# Mutations in a nanobody designed against a RelE/ParE family toxin

The target is a type II toxin-antitoxin system RelE/ParE family toxin from Pseudomonadota: MKVEFHPDALAEYEDAAHYYAECQPGLEVRFIAAVEHTLQQISDAPESWRILEEDVHWHLTRVFHYAALYTIEKDYVLIIAVMH

The starting design is a nanobody of 115 residues: QVQLQESGGGLVQAGGSLRLSCAASGSISNILVATWYRQAPGKQREWVATMAKFHRDIYASSVEGRFTLSRDNAKNTVYLQMNSLKPEDTAVYYCNLIDPDGDYWGQGTQVTVSS

The site is a mostly helical face of the toxin. Binder CDR2 lies against target Leu10, Tyr13, Glu14, Ile32, Glu36 and Gln40, and reaches the strand residues Val3 and Phe5. CDR1 and the framework meet target Glu28, Val29 and Ala33. Residues are numbered sequentially along each chain, not by an antibody scheme. All structures and outcomes here are computed predictions, untested by experiment.

Trial 1. Mutating binder Ala52 to Pro and Asp103 to Glu is predicted to be helpful, and both are carried forward. In CDR2, Pro52 keeps the alanine's contact with target Glu36 and also reaches the hydrophobic Ile32. In CDR3, the longer Glu103 forms a salt bridge with target Arg30, where the aspartate had no stable partner. Either could account for the gain.

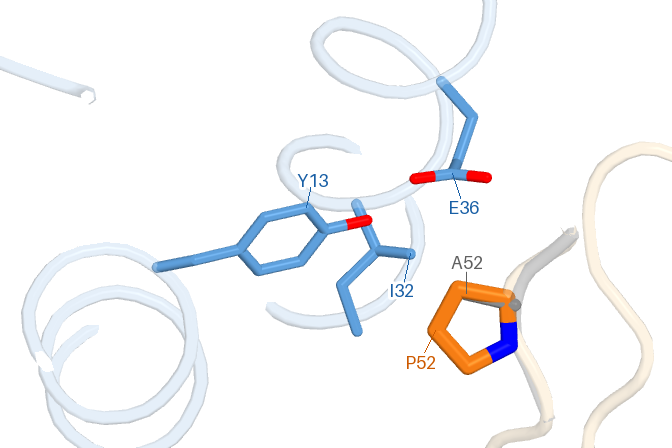
Ala52 to Pro beside target Tyr13, Ile32 and Glu36, with the old side chain in gray, the new one in orange and target residues in blue. Throughout, dashed lines are the polar contacts of just the one model drawn; only those that persist from model to model count as bonds in the text.

Trial 2. With His55 to Lys and Ile58 to Phe, both in CDR2, the design ranks lower than the best design so far. Lys55 touches target Tyr13 and Glu14 but gives up the histidine's packing against Phe5 and Leu10 and its hydrogen bond to the Leu10 backbone. Phe58 shifts from target Tyr13 and Glu14 to Glu28 and Ile32, and binder Tyr37 loses its hydrogen bond to Glu28.

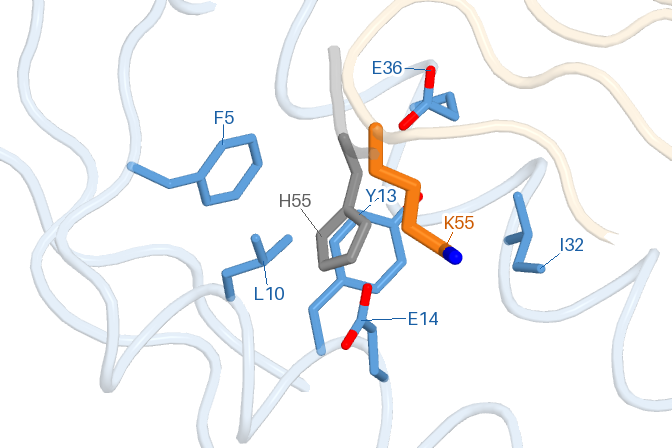
His55 to Lys, with target Phe5, Leu10, Tyr13 and Glu14.

Trial 3. Leu32 to Ile, Phe54 to Gln and Glu103 to Leu are together predicted to be very damaging. Binder Phe54 lies among target Val3, Phe5, Glu36, Leu39, Gln40 and Ser43, a partly hydrophobic pocket. Glutamine hydrogen bonds to Gln40 but loses Phe5 and Ser43. Binder Ile32 trades target His37 and Gln40 for Glu36, and the uncharged Leu103 cannot pair with Arg30.

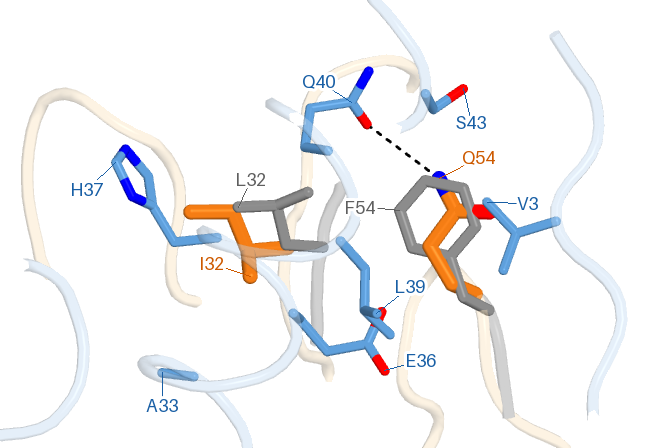
Phe54 to Gln and Leu32 to Ile, with target Val3, Glu36, His37, Leu39 and Gln40.

Trial 4. Phe54 to Tyr and Pro100 to Ile are predicted to be harmless, leaving the rank about level, and are not kept. Tyrosine reproduces the phenylalanine's contacts, including the backbone hydrogen bond to target Glu36, so the pocket appears to accept either ring. Neither residue at binder position 100 touches the target consistently.

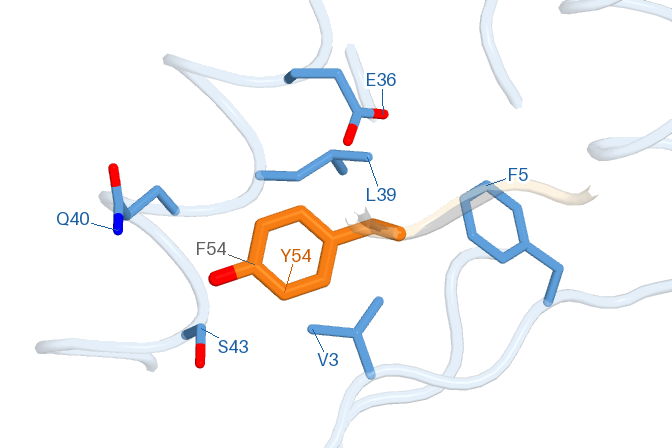
Phe54 to Tyr among target Val3, Phe5, Glu36, Leu39, Gln40 and Ser43.

Trial 5. The combination of Thr50 to Trp, His55 to Arg and Ile98 to Gly is superior by the score and becomes the best design so far. Threonine touched only target Ile32, whereas the broad Trp50 ring also covers Ala17, His18 and Glu28. Arg55 preserves the histidine's packing and its bond to the target Leu10 backbone, and adds a salt bridge with Glu14. These additions probably outweigh the contact with target Ala33 that Gly98 gives up.

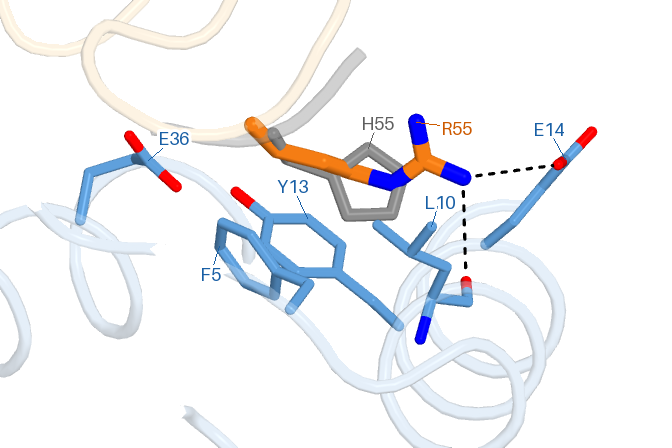
His55 to Arg, with target Phe5, Leu10, Tyr13 and Glu14.

Trial 6. Asn30 to Leu and Phe54 to Leu are predicted to be tolerated, with no real change in rank, and neither is retained. Binder position 30 loses only a glancing contact with target Gln40. Leu54 keeps Leu39, Gln40 and the backbone bond to Glu36, but no longer reaches Val3, Phe5 or Ser43. A smaller hydrophobic side chain seems sufficient in this setting.

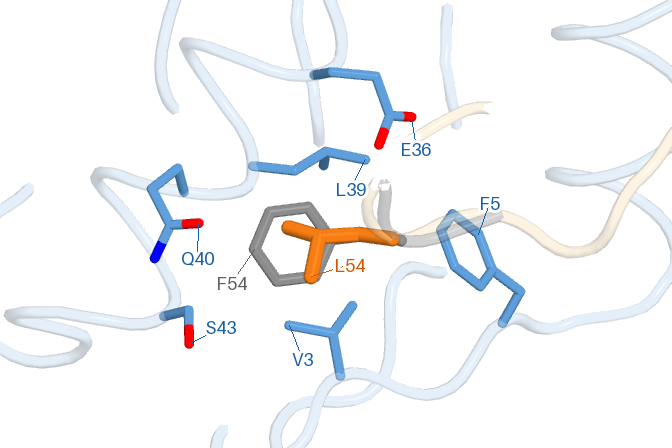
Phe54 to Leu, with target Val3, Phe5, Glu36, Leu39 and Gln40.

Trial 7. Changing Thr35 to Gln, Trp50 to Tyr and Phe54 to Thr is expected to hurt severely. The binder has no reliable modelled placement, so new contacts cannot be read. Thr35 had rested against target Val29, and Trp50 and Phe54 had both made broad contacts. Shrinking those rings while lengthening residue 35 may spoil the fit.

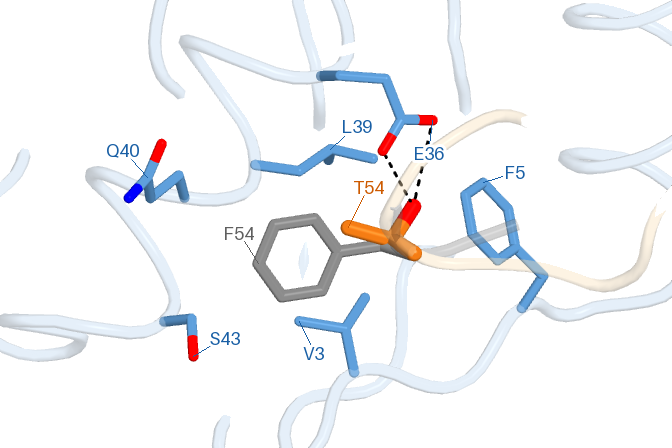
Phe54 to Thr, with target Val3, Phe5, Glu36 and Leu39.

Trial 8. A design with Leu32 to His, Pro52 to Gly and Arg55 to Met ranks far lower. Binder His32 keeps the leucine's partners, target Ala33, Glu36 and His37, which points to the CDR2 mutations as likelier causes. Gly52 loses target Ile32 and only grazes Glu36. Met55 lies against target Tyr13 and Ile32, but its side chain can neither bond to the Leu10 backbone nor pair with Glu14.

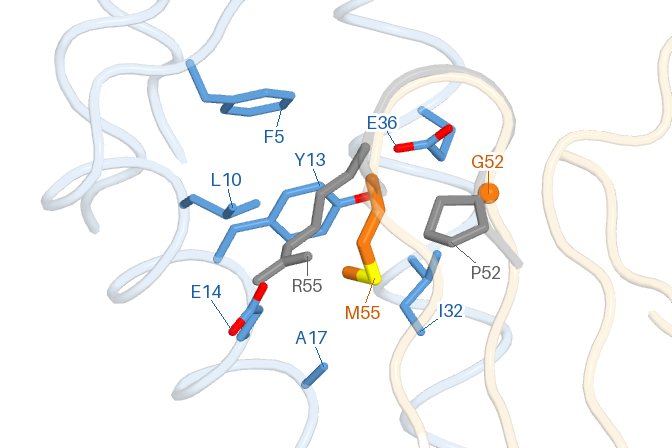
Arg55 to Met and Pro52 to Gly, with target Leu10, Tyr13, Glu14, Ile32 and Glu36.

Trial 9. Thr35 to Met with Pro52 to Asn is predicted to be very harmful. Met35 adds target Glu28 to its contact with Val29, while binder Trp50 loses Glu28 and His18, suggesting that the longer side chain crowds the ring. The polar Asn52 only brushes target Ile32 and Glu36, which proline packed against.

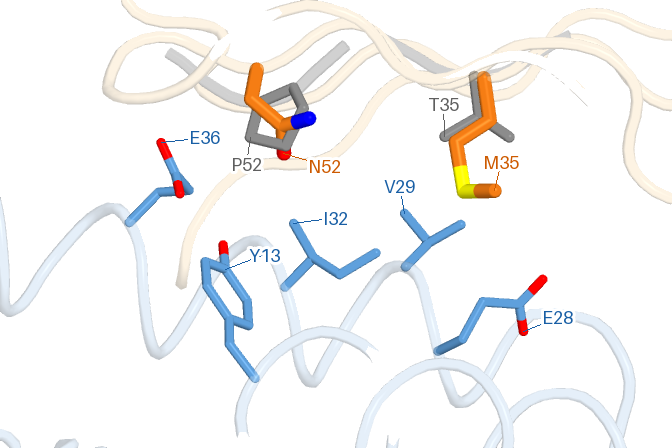
Pro52 to Asn and Thr35 to Met, with target Glu28, Val29, Ile32 and Glu36.

Trial 10. Ile31 to Val and Pro100 to Asp are predicted to be advantageous, and both enter the best design so far. Binder position 31 has no lasting target contact before or after. Asp100 keeps the proline's packing against target His37, adds a hydrogen bond to it and forms a salt bridge with Arg62. Matching an acid to this basic patch is the likelier source of the gain.

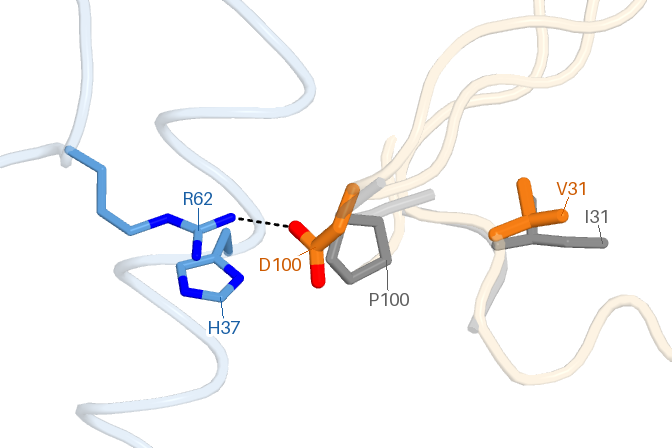
Pro100 to Asp and Ile31 to Val, with target His37 and Arg62.

Trial 11. Thr35 to Asp, Arg55 to Gly and Arg56 to Thr give a design that is markedly inferior by the score. Asp35 puts a negative charge near target Glu28, where repulsion is likely. Gly55 forfeits all the arginine's side-chain contacts and has only a backbone bond to target Glu36. Thr56 packs more firmly against target Leu10, but binder Asp100 loses its salt bridge with Arg62.

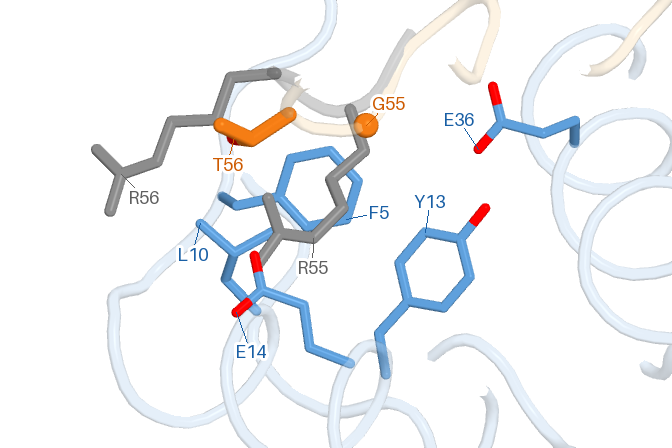
Arg55 to Gly and Arg56 to Thr, with target Leu10, Tyr13, Glu14 and Glu36.

Trial 12. Pairing Phe54 to Leu with Arg55 to Gln is expected to hurt greatly. Leu54 makes the same reduced contacts as in trial 6. Gln55 still packs against target Phe5, Leu10 and Tyr13, but lacks the bond to the Leu10 backbone and the Glu14 salt bridge, although binder Arg56 now pairs with Glu14. Since leucine was tolerated earlier, the cost probably lies in Gln55 or in weakening both neighbors at once.

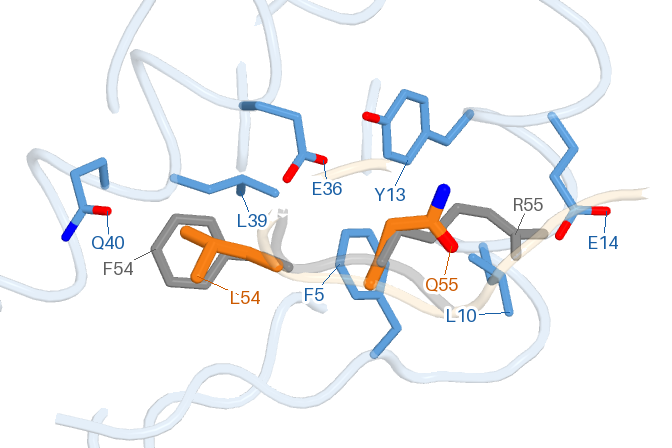
Phe54 to Leu and Arg55 to Gln, with target Phe5, Leu10, Glu14, Leu39 and Gln40.

Trial 13. Leu32 to Ser, Val33 to Tyr and Glu103 to Trp are predicted to be highly damaging. No dependable arrangement of the complex emerges, so the cause is uncertain. Serine removes much of a CDR1 side chain that lay along target Ala33, Glu36 and His37, and tyrosine may be too large where valine met target Ile32 and Ala33. Glu103 had only skimmed target Val29.

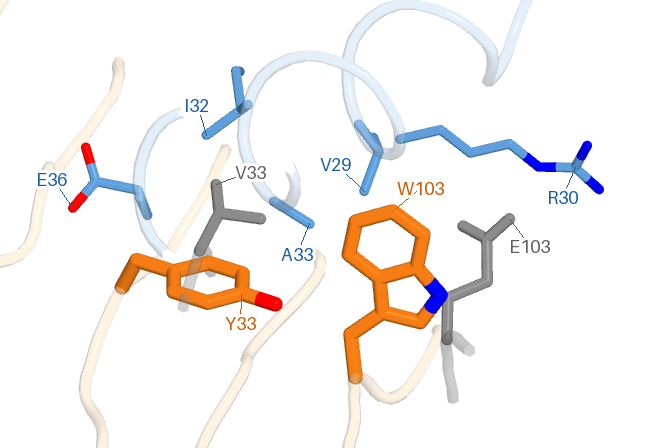
Val33 to Tyr and Glu103 to Trp, with target Val29, Arg30, Ile32 and Ala33.

Trial 14. After Leu32 to Val, Pro52 to Arg and Phe54 to Gln, the design ranks much lower. Arg52 gains a salt bridge with target Glu14, but Gln54 keeps only a faint contact with Gln40, and Val32 loses target His37. Binder Lys53 and Arg55 also lose their hydrogen bonds to the target, suggesting that CDR2 as a whole is unseated.

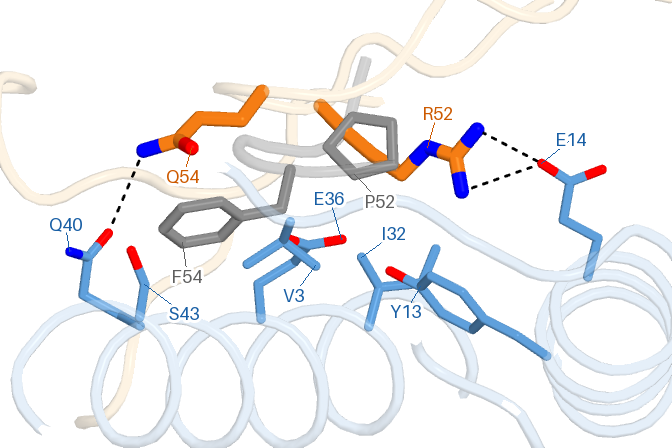
Phe54 to Gln and Pro52 to Arg, with target Glu14, Ile32, Glu36 and Gln40.

Trial 15. Trp50 to Thr, Pro52 to Ala and Arg55 to Gly are predicted to be harmful. Thr50 retains only target Ile32, Ala52 only Glu36, and Gly55 only a backbone bond to Glu36. The drop is smaller than in trial 11, which shares Gly55, so the other mutations there probably added to that loss.

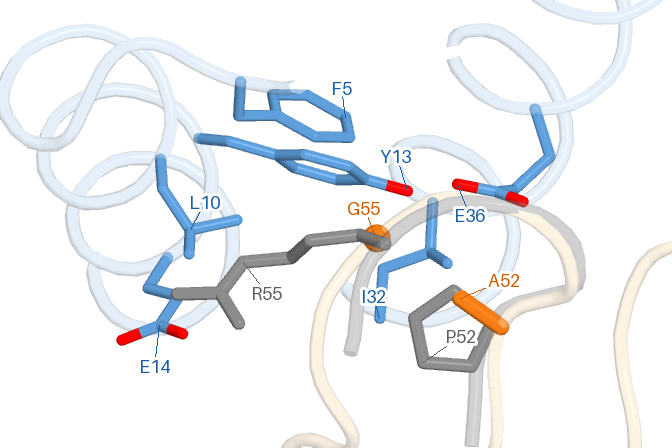
Arg55 to Gly and Pro52 to Ala, with target Leu10, Tyr13, Glu14, Ile32 and Glu36.

Trial 16. Arg55 to His and Asp100 to Ala are expected neither to help nor to hurt, and are not adopted. His55 loses the salt bridge with target Glu14 but keeps the packing and the bond to the Leu10 backbone. Ala100 still touches target His37, without the hydrogen bond, and binder Asp101 takes over the salt bridge with Arg62, which may explain the tolerance.

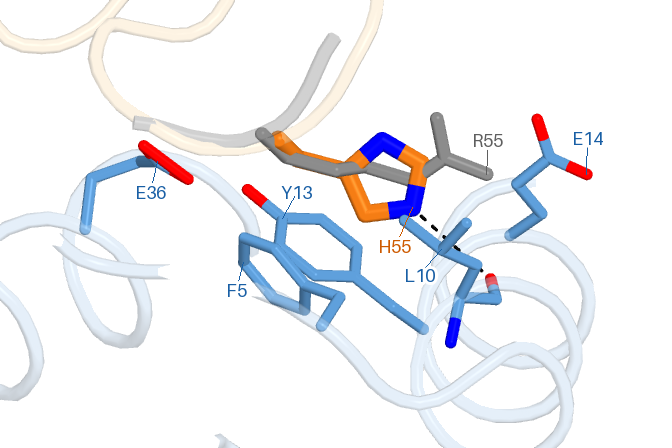
Arg55 to His, with target Phe5, Leu10, Tyr13 and Glu14.

Trial 17. Combining Trp50 to Thr with Arg55 to His is inferior by the score. His55 again holds the bond to the target Leu10 backbone, while Thr50 gives up Ala17, His18 and Glu28. As in trial 15, binder Tyr37 loses its hydrogen bond to Glu28. Because His55 was tolerated in trial 16, removing the tryptophan is the probable cause.

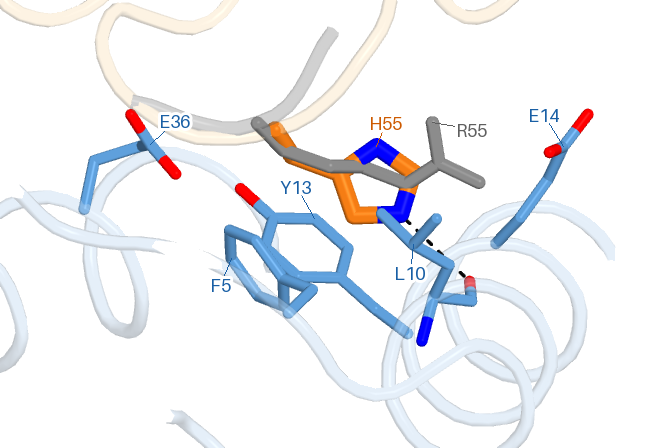
Arg55 to His beside target Phe5, Leu10, Tyr13 and Glu14.

Trial 18. Lys53 to Ser and Asp99 to Ile are expected to hurt. Ser53 keeps the backbone bond to target Glu36 but loses the lysine's hydrogen bond to Gln40, presumably because it is too short. Binder position 99 stays in marginal contact with target Ala33. Binder Arg55 and Asp100 also lose their hydrogen bonds to target Leu10 and His37, so the disturbance appears to spread.

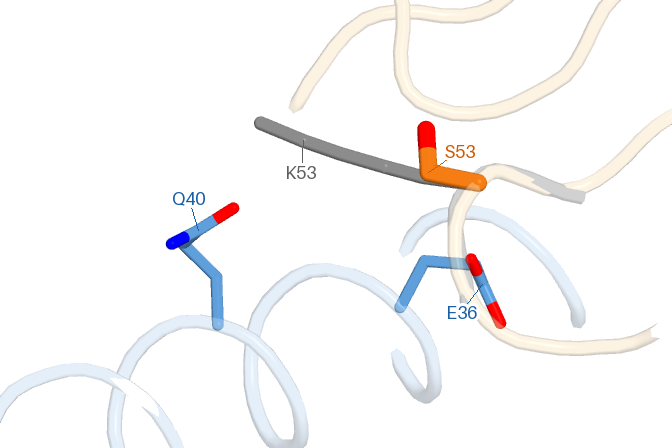
Lys53 to Ser, with target Glu36 and Gln40.

The best design overall comes from trial 10. It carries Ile31 to Val, Thr50 to Trp, Ala52 to Pro, His55 to Arg, Ile98 to Gly, Pro100 to Asp and Asp103 to Glu. It ranks far higher than the starting design, and its interface is predicted with confidence.

Final sequence: QVQLQESGGGLVQAGGSLRLSCAASGSISNVLVATWYRQAPGKQREWVAWMPKFRRDIYASSVEGRFTLSRDNAKNTVYLQMNSLKPEDTAVYYCNLGDDDGEYWGQGTQVTVSS

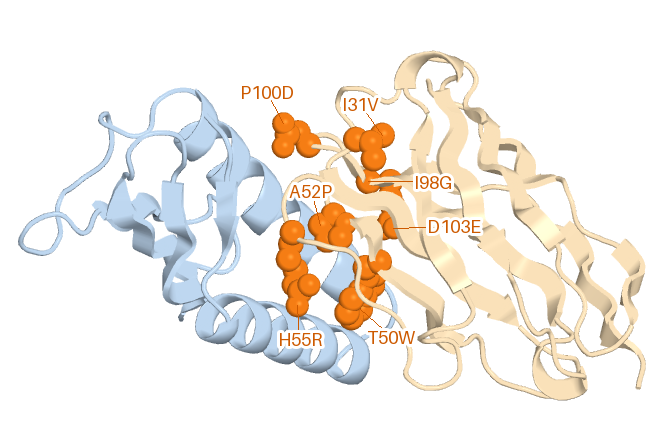
The final complex, with the target in pale blue, the binder in pale orange and side chains that differ from the start as orange spheres.

The predictions favor a binder whose CDR2 carries the interface, although no mutation was tested alone. Position 50 suits tryptophan, spanning target Ala17, His18, Glu28 and Ile32. Position 52 suits proline against target Ile32 and Glu36, and position 53 suits lysine, which reaches Gln40. Position 54 favors phenylalanine or tyrosine in the pocket around target Phe5 and Leu39, with leucine tolerated only alongside Arg55. Position 55 favors arginine or histidine, both of which pack against target Tyr13 and hydrogen bond to the Leu10 backbone.

Around this core, the predictions favor hydrophobic Leu32 and Val33 in CDR1, framework Tyr37 bonded to target Glu28, and a CDR3 aspartate within reach of target Arg62. They argue against glutamine or threonine at binder position 54, glycine, asparagine or arginine at 52, residues at 55 that give up the bond to Leu10, and long or acidic side chains at 35, next to target Glu28.